# A nanobody against a cupin domain, substitution by substitution

The starting design is a 120-residue nanobody that sits against strands and loops of a cupin type-2 domain-containing protein from an unclassified Gemmatimonadota bacterium.

Target: MESRELIQHLPERATFRPDAMTKIDCFRSDRLFVGLNCFEPGQTQSVHTHGGADKFYVVLTGKATFIVGMQRVDARSGDLIPAPAGVPHGVASVSERTIVLIGMAPAPAPPV

Starting nanobody: EVQLVESGGGLVQAGGSLRLSCAASGFTSSNYATYWYRQAPGKEREWVAAIFIDGSTDYADSVKGRFTISRDNSKNTVYLQMNSLKPEDTAVYYCNVFRWLGYGKSESYWGQGTQVTVSS

Structure prediction before any mutation:
Amino acid sequence: MESRELIQHLPERATFRPDAMTKIDCFRSDRLFVGLNCFEPGQTQSVHTHGGADKFYVVLTGKATFIVGMQRVDARSGDLIPAPAGVPHGVASVSERTIVLIGMAPAPAPPV
Amino acid sequence: EVQLVESGGGLVQAGGSLRLSCAASGFTSSNYATYWYRQAPGKEREWVAAIFIDGSTDYADSVKGRFTISRDNSKNTVYLQMNSLKPEDTAVYYCNVFRWLGYGKSESYWGQGTQVTVSS
């Protein structure tokens, strides 16, 4: 069990459900959070901000339209989308199954 | 002086309509994205709608098809047209503007809010 915590193959960690996007915790300390946000087509993530934390997304597979700050951006596998503290951000649309890595520093309290 | 002032709230019966205004002074509203949020008593503030600098819009699922956000640059004002109102829409509505300044810095202003009450 302990050796699997040293390395993770993130696509294998992804899980999906029909009624809402799925969040997976991959690594958490007080200073850093790494997770996955997993979307089926048509799922979204409402706009929110993190006043005290910097966040980023990396699209691992698939593609999505993000809301970030002043605009919508279309992103595909390999794209990084920063959402620093105070920047409004969310996922507006997903047209295919999509897996997104998220990083956040410091680690978030439970979502609001 | 920079100000952002919401207006147009009030009491309305279910099924009715209201138009909220978010008037900007001291800056050009179209250089910012404008976001509407709302907060009901005892609940967390939630996002409602956004209009971006390119004029595109997005909405929370709970208001899609009923609410429309728009911008009038000649009046430096963003509007939220709320149709088919439900008691669940009762909240204080806040507007917020956001702009990147570059170099990891941003600028954001909030209004003081306007009360919307939808009676059944």

Numbering is sequential along each chain and follows no antibody scheme. All structures and binding changes here are computed, and none is confirmed by measurement.

The target offers a largely hydrophobic surface around Ile67 and Met70, with Arg72 alongside. The nanobody's Tyr35 in CDR1, framework Trp47 and Phe52 in CDR2 converge on Ile67, while its Asp58, also in CDR2, forms a salt bridge with Arg72. From CDR3, Phe98 and Trp100 reach toward the target loop spanning Pro84 to Pro88. Each step modifies the incumbent, the best design so far.

## Step 1: F52L and D58W

With F52L and D58W, predicted binding comes out far weaker than for the starting design, and no reliable complex emerges. The binder's Phe52 lies across target Ile67, Met70, Gln71 and Arg72. Leucine offers less surface there, and tryptophan cannot replace the charge that Asp58 presents to Arg72.

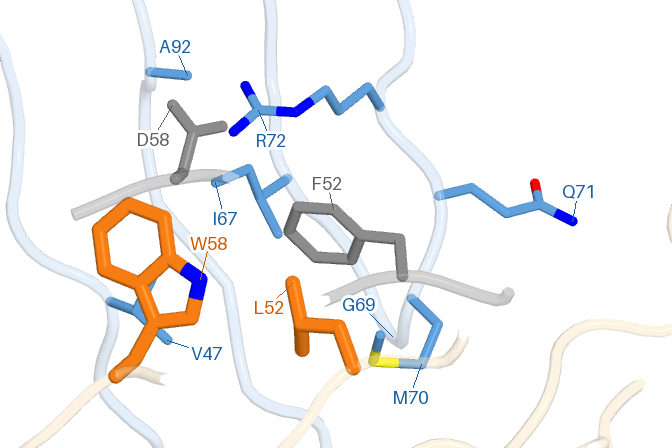
F52L and D58W beside target Ile67, Met70 and Arg72, with old side chains gray, new ones orange and target residues blue. Here and below, any dashes link polar atoms that lie close in one sampled model; a bond that most other predictions lack is treated as absent in the text.

## Step 2: F52D and F98Y

Predicted binding by the F52D/F98Y variant trails the incumbent's badly, and its placement is uncertain. Aspartate brings a charge to the mostly nonpolar site of Phe52, which is probably costly. Tyrosine adds a hydroxyl where Phe98 meets target Gly69, Met70, Val87 and Pro88.

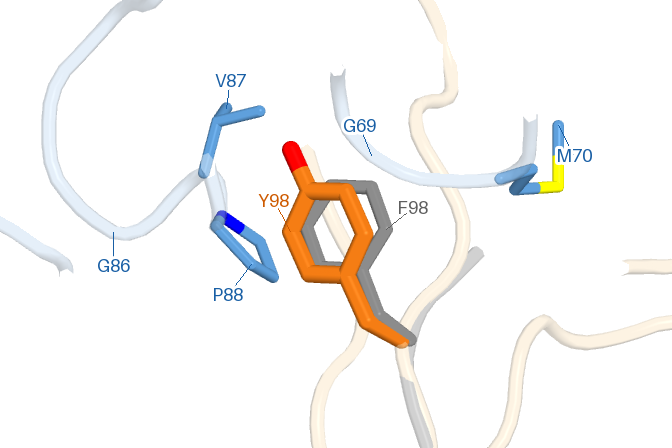
F98Y, laid onto the earlier pose, near target Gly69, Met70, Val87 and Pro88.

## Step 3: Y35Q, F52R, D58M and R99N

The binder bearing Y35Q, F52R, D58M and R99N is predicted to underperform the incumbent severely, with no dependable docking. Glutamine gives up the Tyr35 ring, which rests on target Val47, Ile67 and Pro88. Arg52 would put a positive charge beside target Arg72 just as Met58 removes the compensating acid. Asparagine also shortens CDR3's Arg99, which touches target Met70.

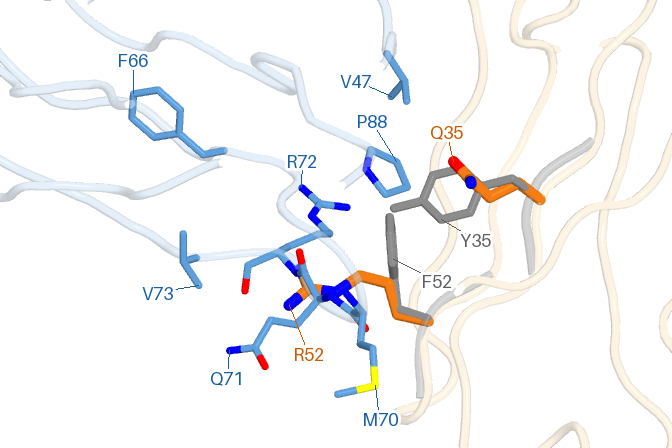
Y35Q and F52R, laid onto the earlier pose, near target Val47, Met70, Arg72 and Pro88.

## Step 4: Y35P and S56D

Checked in silico, Y35P with S56D looks like a major downgrade and yields no trustworthy complex. Proline sacrifices both the packing of Tyr35 and its hydrogen bond to the target's Gly69 backbone, and may distort the nanobody's strand. Ser56 in CDR2 only grazes target Arg72, so position 35 is the likelier cause.

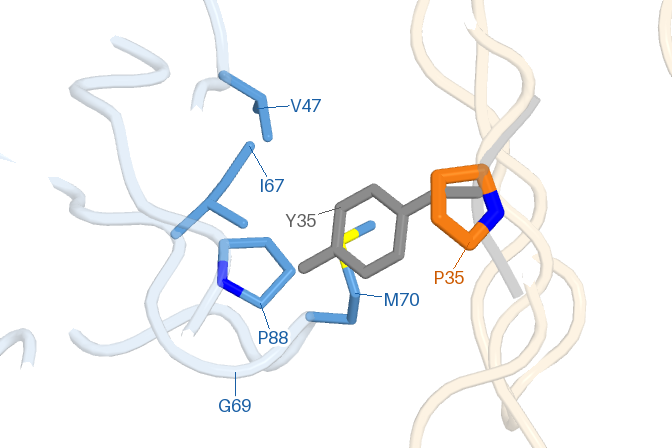
Y35P near target Val47, Ile67, Gly69 and Pro88.

## Step 5: A33L, F52Y, T57K and F98L

In the A33L/F52Y/T57K/F98L variant, predicted recognition is far poorer than in the incumbent, and the binding mode is unresolved. Leucine may crowd target Met70, against which CDR1's small Ala33 fits. Lysine adds positive charge where the Thr57 backbone hydrogen-bonds to target Arg72. The rings at binder positions 52 and 98 change too, so no single cause stands out.

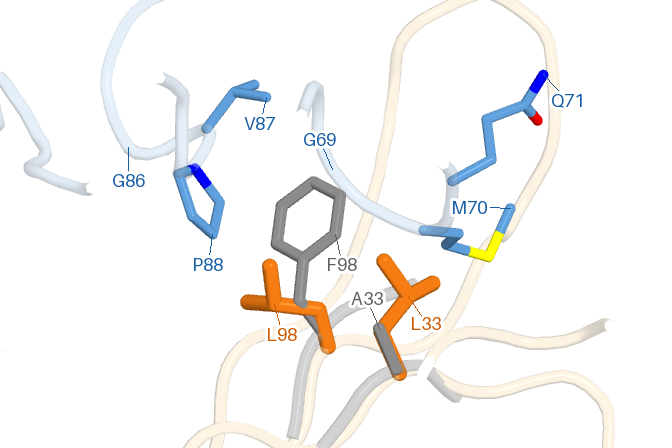
F98L and A33L, laid onto the earlier pose, near target Met70, Val87 and Pro88.

## Step 6: N31G and S106H

With N31G and S106H, predicted binding comes out stronger, and this variant becomes the incumbent. Position 31 in CDR1 only brushes target Met70, before and after. In CDR3, Ser106 has no lasting contact, whereas the larger histidine reaches target Gly86. The binder's Trp100 also gains target Val68 and Pro82, while Phe98 leaves Met70. Broader CDR3 coverage may explain the gain, though neither substitution is tested alone.

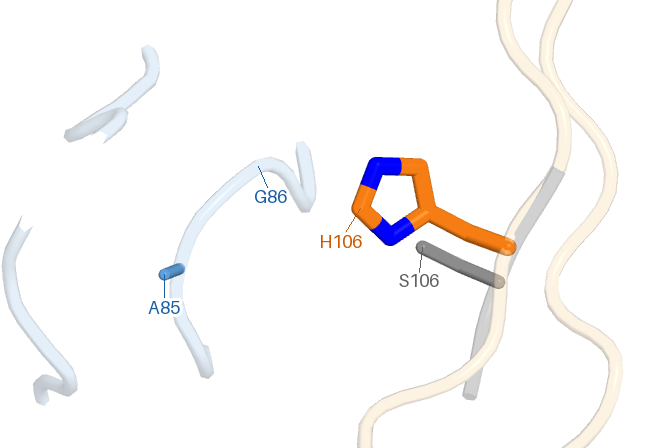
S106H beside target Ala85 and Gly86.

## Step 7: Y35R, I53V, R99K and Y103K

Predicted binding by the Y35R/I53V/R99K/Y103K variant falls far behind the incumbent's, with no credible placement. Arginine puts a charge into the hydrophobic seat of Tyr35, the most obvious liability. Ile53 in CDR2 and Arg99, both against target Met70, change conservatively, and CDR3's Tyr103 only skims target Pro84.

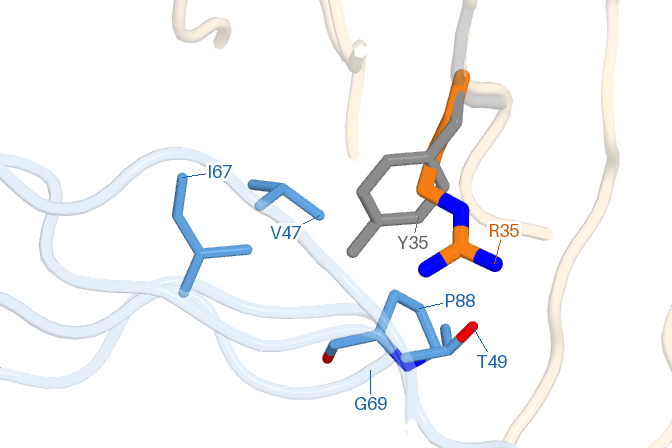
Y35R, laid onto the earlier pose, near target Val47, Ile67 and Pro88.

## Step 8: A33P, Y35N, D58N and F98Y

The binder bearing A33P, Y35N, D58N and F98Y underperforms the incumbent in the prediction, and its pose shifts. Pro33 stays on target Met70, but Asn35 trades all of the tyrosine's contacts for Met70, and Tyr98 exchanges Val87 for Met70. Neutral Asn58 hydrogen-bonds to target Arg72 and the Ala92 backbone, without the salt bridge. The binder's Ile53 also loses its backbone hydrogen bond to Met70. The new contacts apparently do not repay these losses.

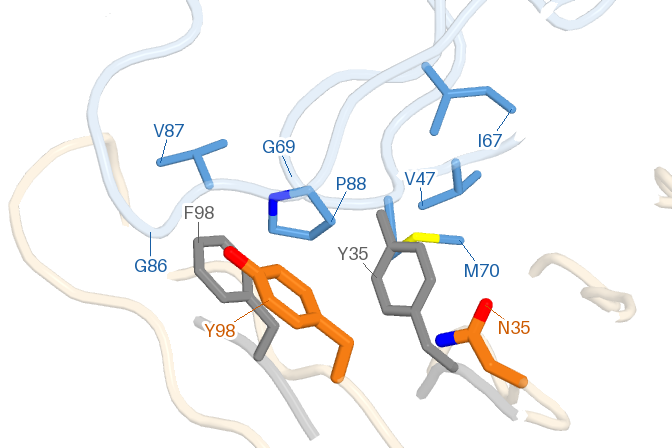
F98Y and Y35N near target Ile67, Met70, Val87 and Pro88.

## Step 9: Y35N, S56D, D58G and F98S

Checked computationally, Y35N, S56D, D58G and F98S look like a steep downgrade, leaving no reliable complex. Small polar residues replace the rings that flank target Gly69 and Pro88, probably leaving that surface poorly covered. Glycine removes the salt bridge, and the new acid at binder position 56 does not rescue the design.

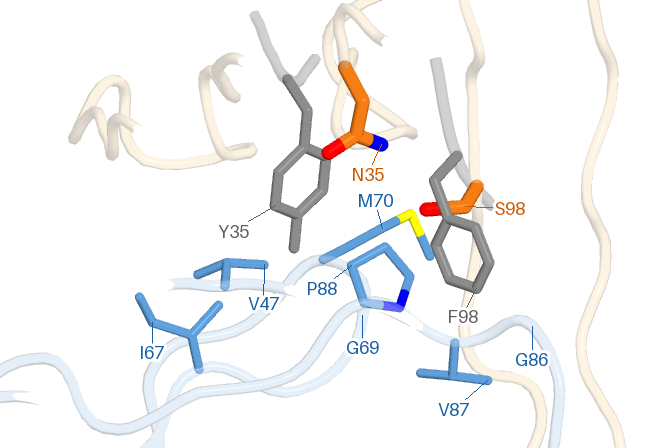
F98S and Y35N near target Gly69, Val87 and Pro88.

## Step 10: I53T and D58E

In the I53T/D58E variant, modelled recognition is poorer than in the incumbent. Glu58 keeps the salt bridge to target Arg72 and extends to Ala92. Thr53 still touches target Met70 but loses Gln71 and the backbone hydrogen bond, while the binder's Trp100 leaves Pro82. Preserving the charge pair is evidently not enough.

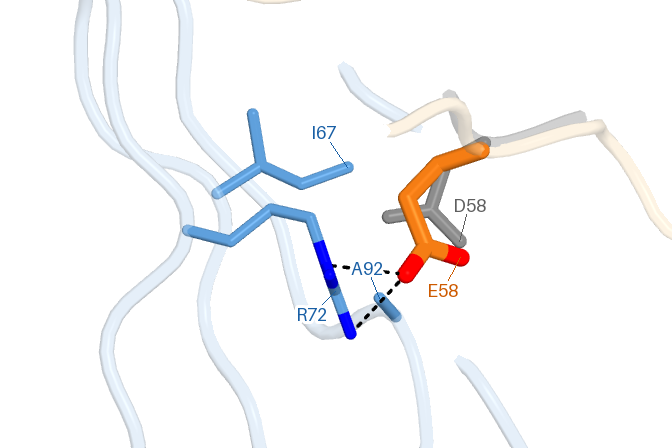
D58E with target Ile67, Arg72 and Ala92.

## Step 11: A33P, F52H, T57S and D58F

With A33P, F52H, T57S and D58F, computed binding comes out much weaker than for the incumbent, and the docking is uncertain. Histidine makes the ring over target Ile67 more polar, and phenylalanine removes the acid facing Arg72. These seem likelier causes than proline beside target Met70 or the trimming of Thr57, by now a marginal contact.

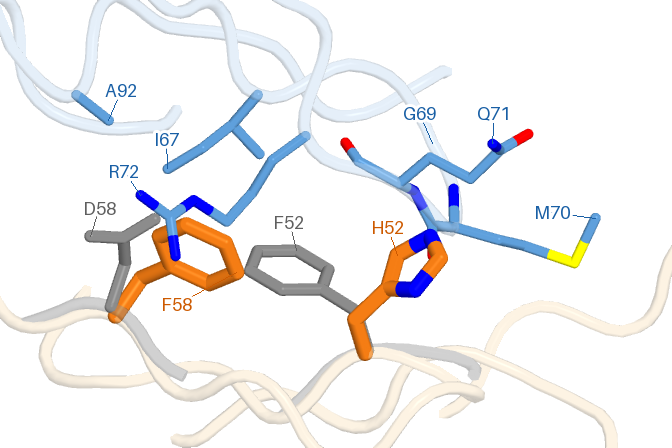
F52H and D58F, laid onto the earlier pose, near target Ile67, Met70 and Arg72.

## Step 12: D58E and Y103L

Predicted binding by the D58E/Y103L variant trails the incumbent's by a wide margin. Glu58 again holds the salt bridge. Leu103 loses the tyrosine's faint touch on target Pro84, and the binder's Trp100 moves from Val68 and Pro82 toward Met70. These modest changes do not fully explain so large a drop.

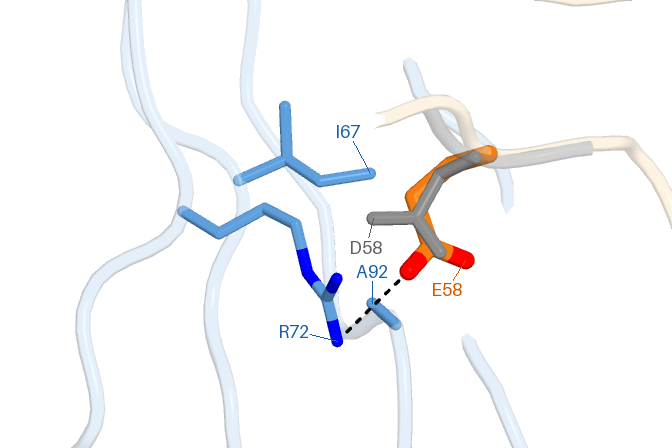
D58E beside target Ile67, Arg72 and Ala92.

## Step 13: W100M and Y103L

The binder bearing W100M and Y103L is predicted to perform like the incumbent, which stays in place. Trp100 spans target Val68, Pro82, Pro84 and Val87, whereas the slimmer methionine keeps only Val87. Leu103 now reaches Pro82, perhaps making up the difference. Its tolerance here also casts suspicion on Glu58 in the previous step.

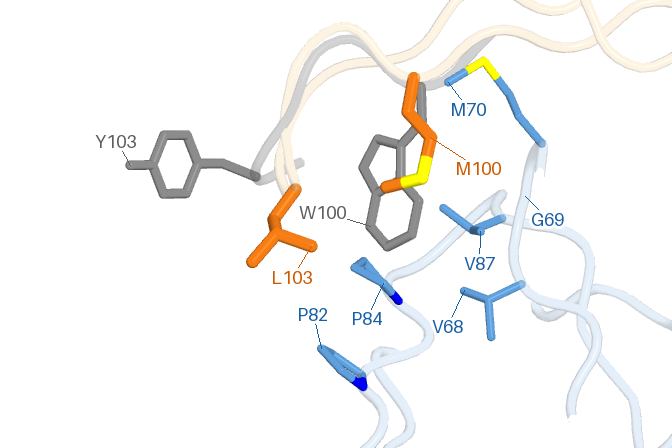
W100M and Y103L near target Val68, Pro82, Pro84 and Val87.

## Step 14: W100F, Y103I, G104R and H106K

Checked in silico, W100F, Y103I, G104R and H106K look like a downgrade. Phe100 keeps target Val87 but settles on Gly69 and Met70, and neither Ile103 nor Arg104 holds a contact. Lys106 retains target Gly86 and adds a hydrogen bond to the Ala85 backbone, which seemingly cannot offset leaving Pro82 and Pro84 uncovered.

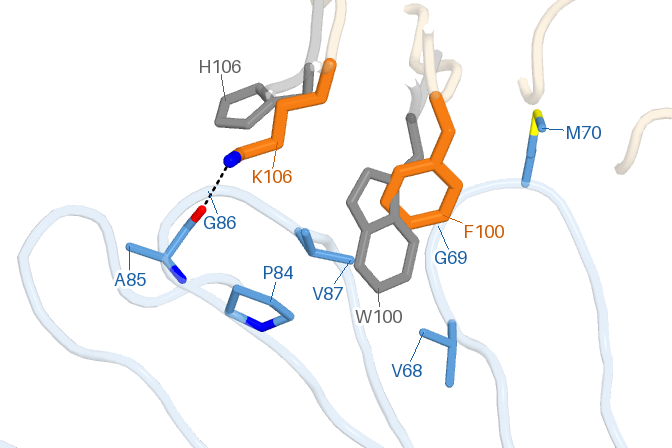
W100F and H106K near target Met70, Ala85, Gly86 and Val87.

## Step 15: G31N, W100M, Y103L and G104Y

In the G31N/W100M/Y103L/G104Y variant, predicted recognition is improved, and it becomes the incumbent. Met100 again keeps only target Val87, but Leu103 now covers both Pro82 and Pro84. Tyr104 adds a ring against Pro84 where glycine offered nothing, and the binder's His106 moves from Gly86 to Val87.

Only G31N and G104Y separate this design from step 13. The restored Asn31 still just grazes target Met70, so Tyr104 is the likelier contributor, in keeping with how well aromatic rings pack against proline.

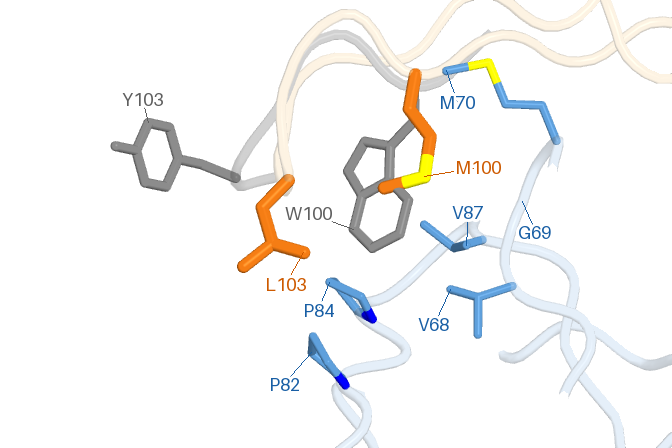
W100M and Y103L beside target Pro82, Pro84 and Val87.

## Step 16: D58F and M100Y

With D58F and M100Y, predicted binding comes out far weaker than for the incumbent. Phe58 still touches target Ile67 and Arg72 but cannot form the salt bridge. Tyr100 leaves target Val87 for Gly69 and Met70. The binder's Leu103 loses both prolines and Ile53 its backbone hydrogen bond, so both ends of the interface suffer.

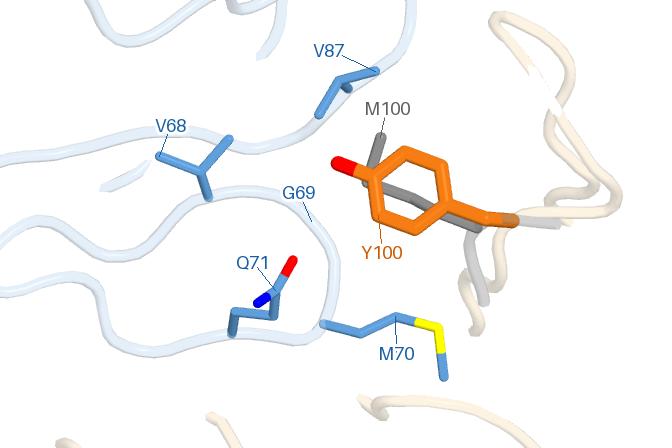
M100Y near target Gly69, Met70 and Val87.

## Step 17: F52L and F98L

Predicted binding by the F52L/F98L variant trails the incumbent's. Leu52 touches the same target residues as phenylalanine, while Leu98 keeps Gly69 and Pro88 but loses Val87. The binder's Asp58 packs less against target Arg72, and framework Asp61 loses a hydrogen bond to Thr44. Leucines probably fill these sites less completely than flat rings do.

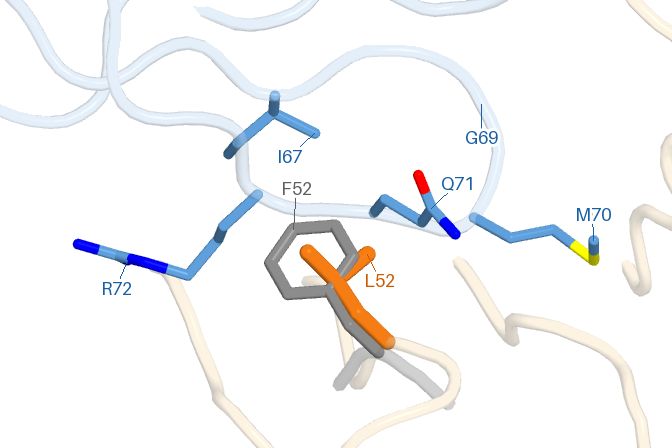
F52L against target Ile67, Met70, Gln71 and Arg72.

## The final design and what the target wants

The best design overall comes from step 15 and carries W100M, Y103L, G104Y and S106H relative to the start. Its interface is confidently modelled, and its predicted binding is far stronger than the starting nanobody's.

Final nanobody: EVQLVESGGGLVQAGGSLRLSCAASGFTSSNYATYWYRQAPGKEREWVAAIFIDGSTDYADSVKGRFTISRDNSKNTVYLQMNSLKPEDTAVYYCNVFRMLGLYKHESYWGQGTQVTVSS

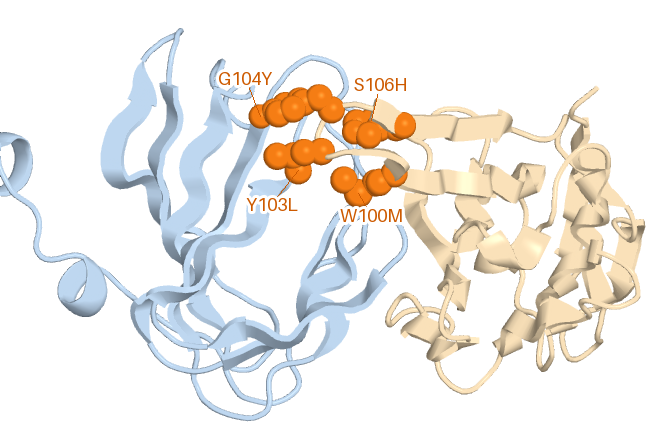
The final complex, with the target pale blue, the binder pale orange and side chains that differ from the start as orange spheres.

The predictions favor keeping the binder's aromatic core: Tyr35 on target Val47, Ile67 and Pro88, with its hydrogen bond to Gly69; Trp47 and Phe52 on Ile67; and Phe98 on Val87 and Pro88. They also favor small Ala33 and nonpolar Ile53 beside target Met70, and the short acid Asp58 opposite Arg72. Because substitutions always come in groups, these preferences are inferred from combinations.

The room for predicted improvement lies in CDR3, with Met100 and His106 on target Val87, and hydrophobic Leu103 and aromatic Tyr104 covering the Pro82 and Pro84 patch. The models argue against charged or smaller residues in the aromatic core, against removing or lengthening the acid at binder position 58, and against changes that draw CDR3 away from those prolines.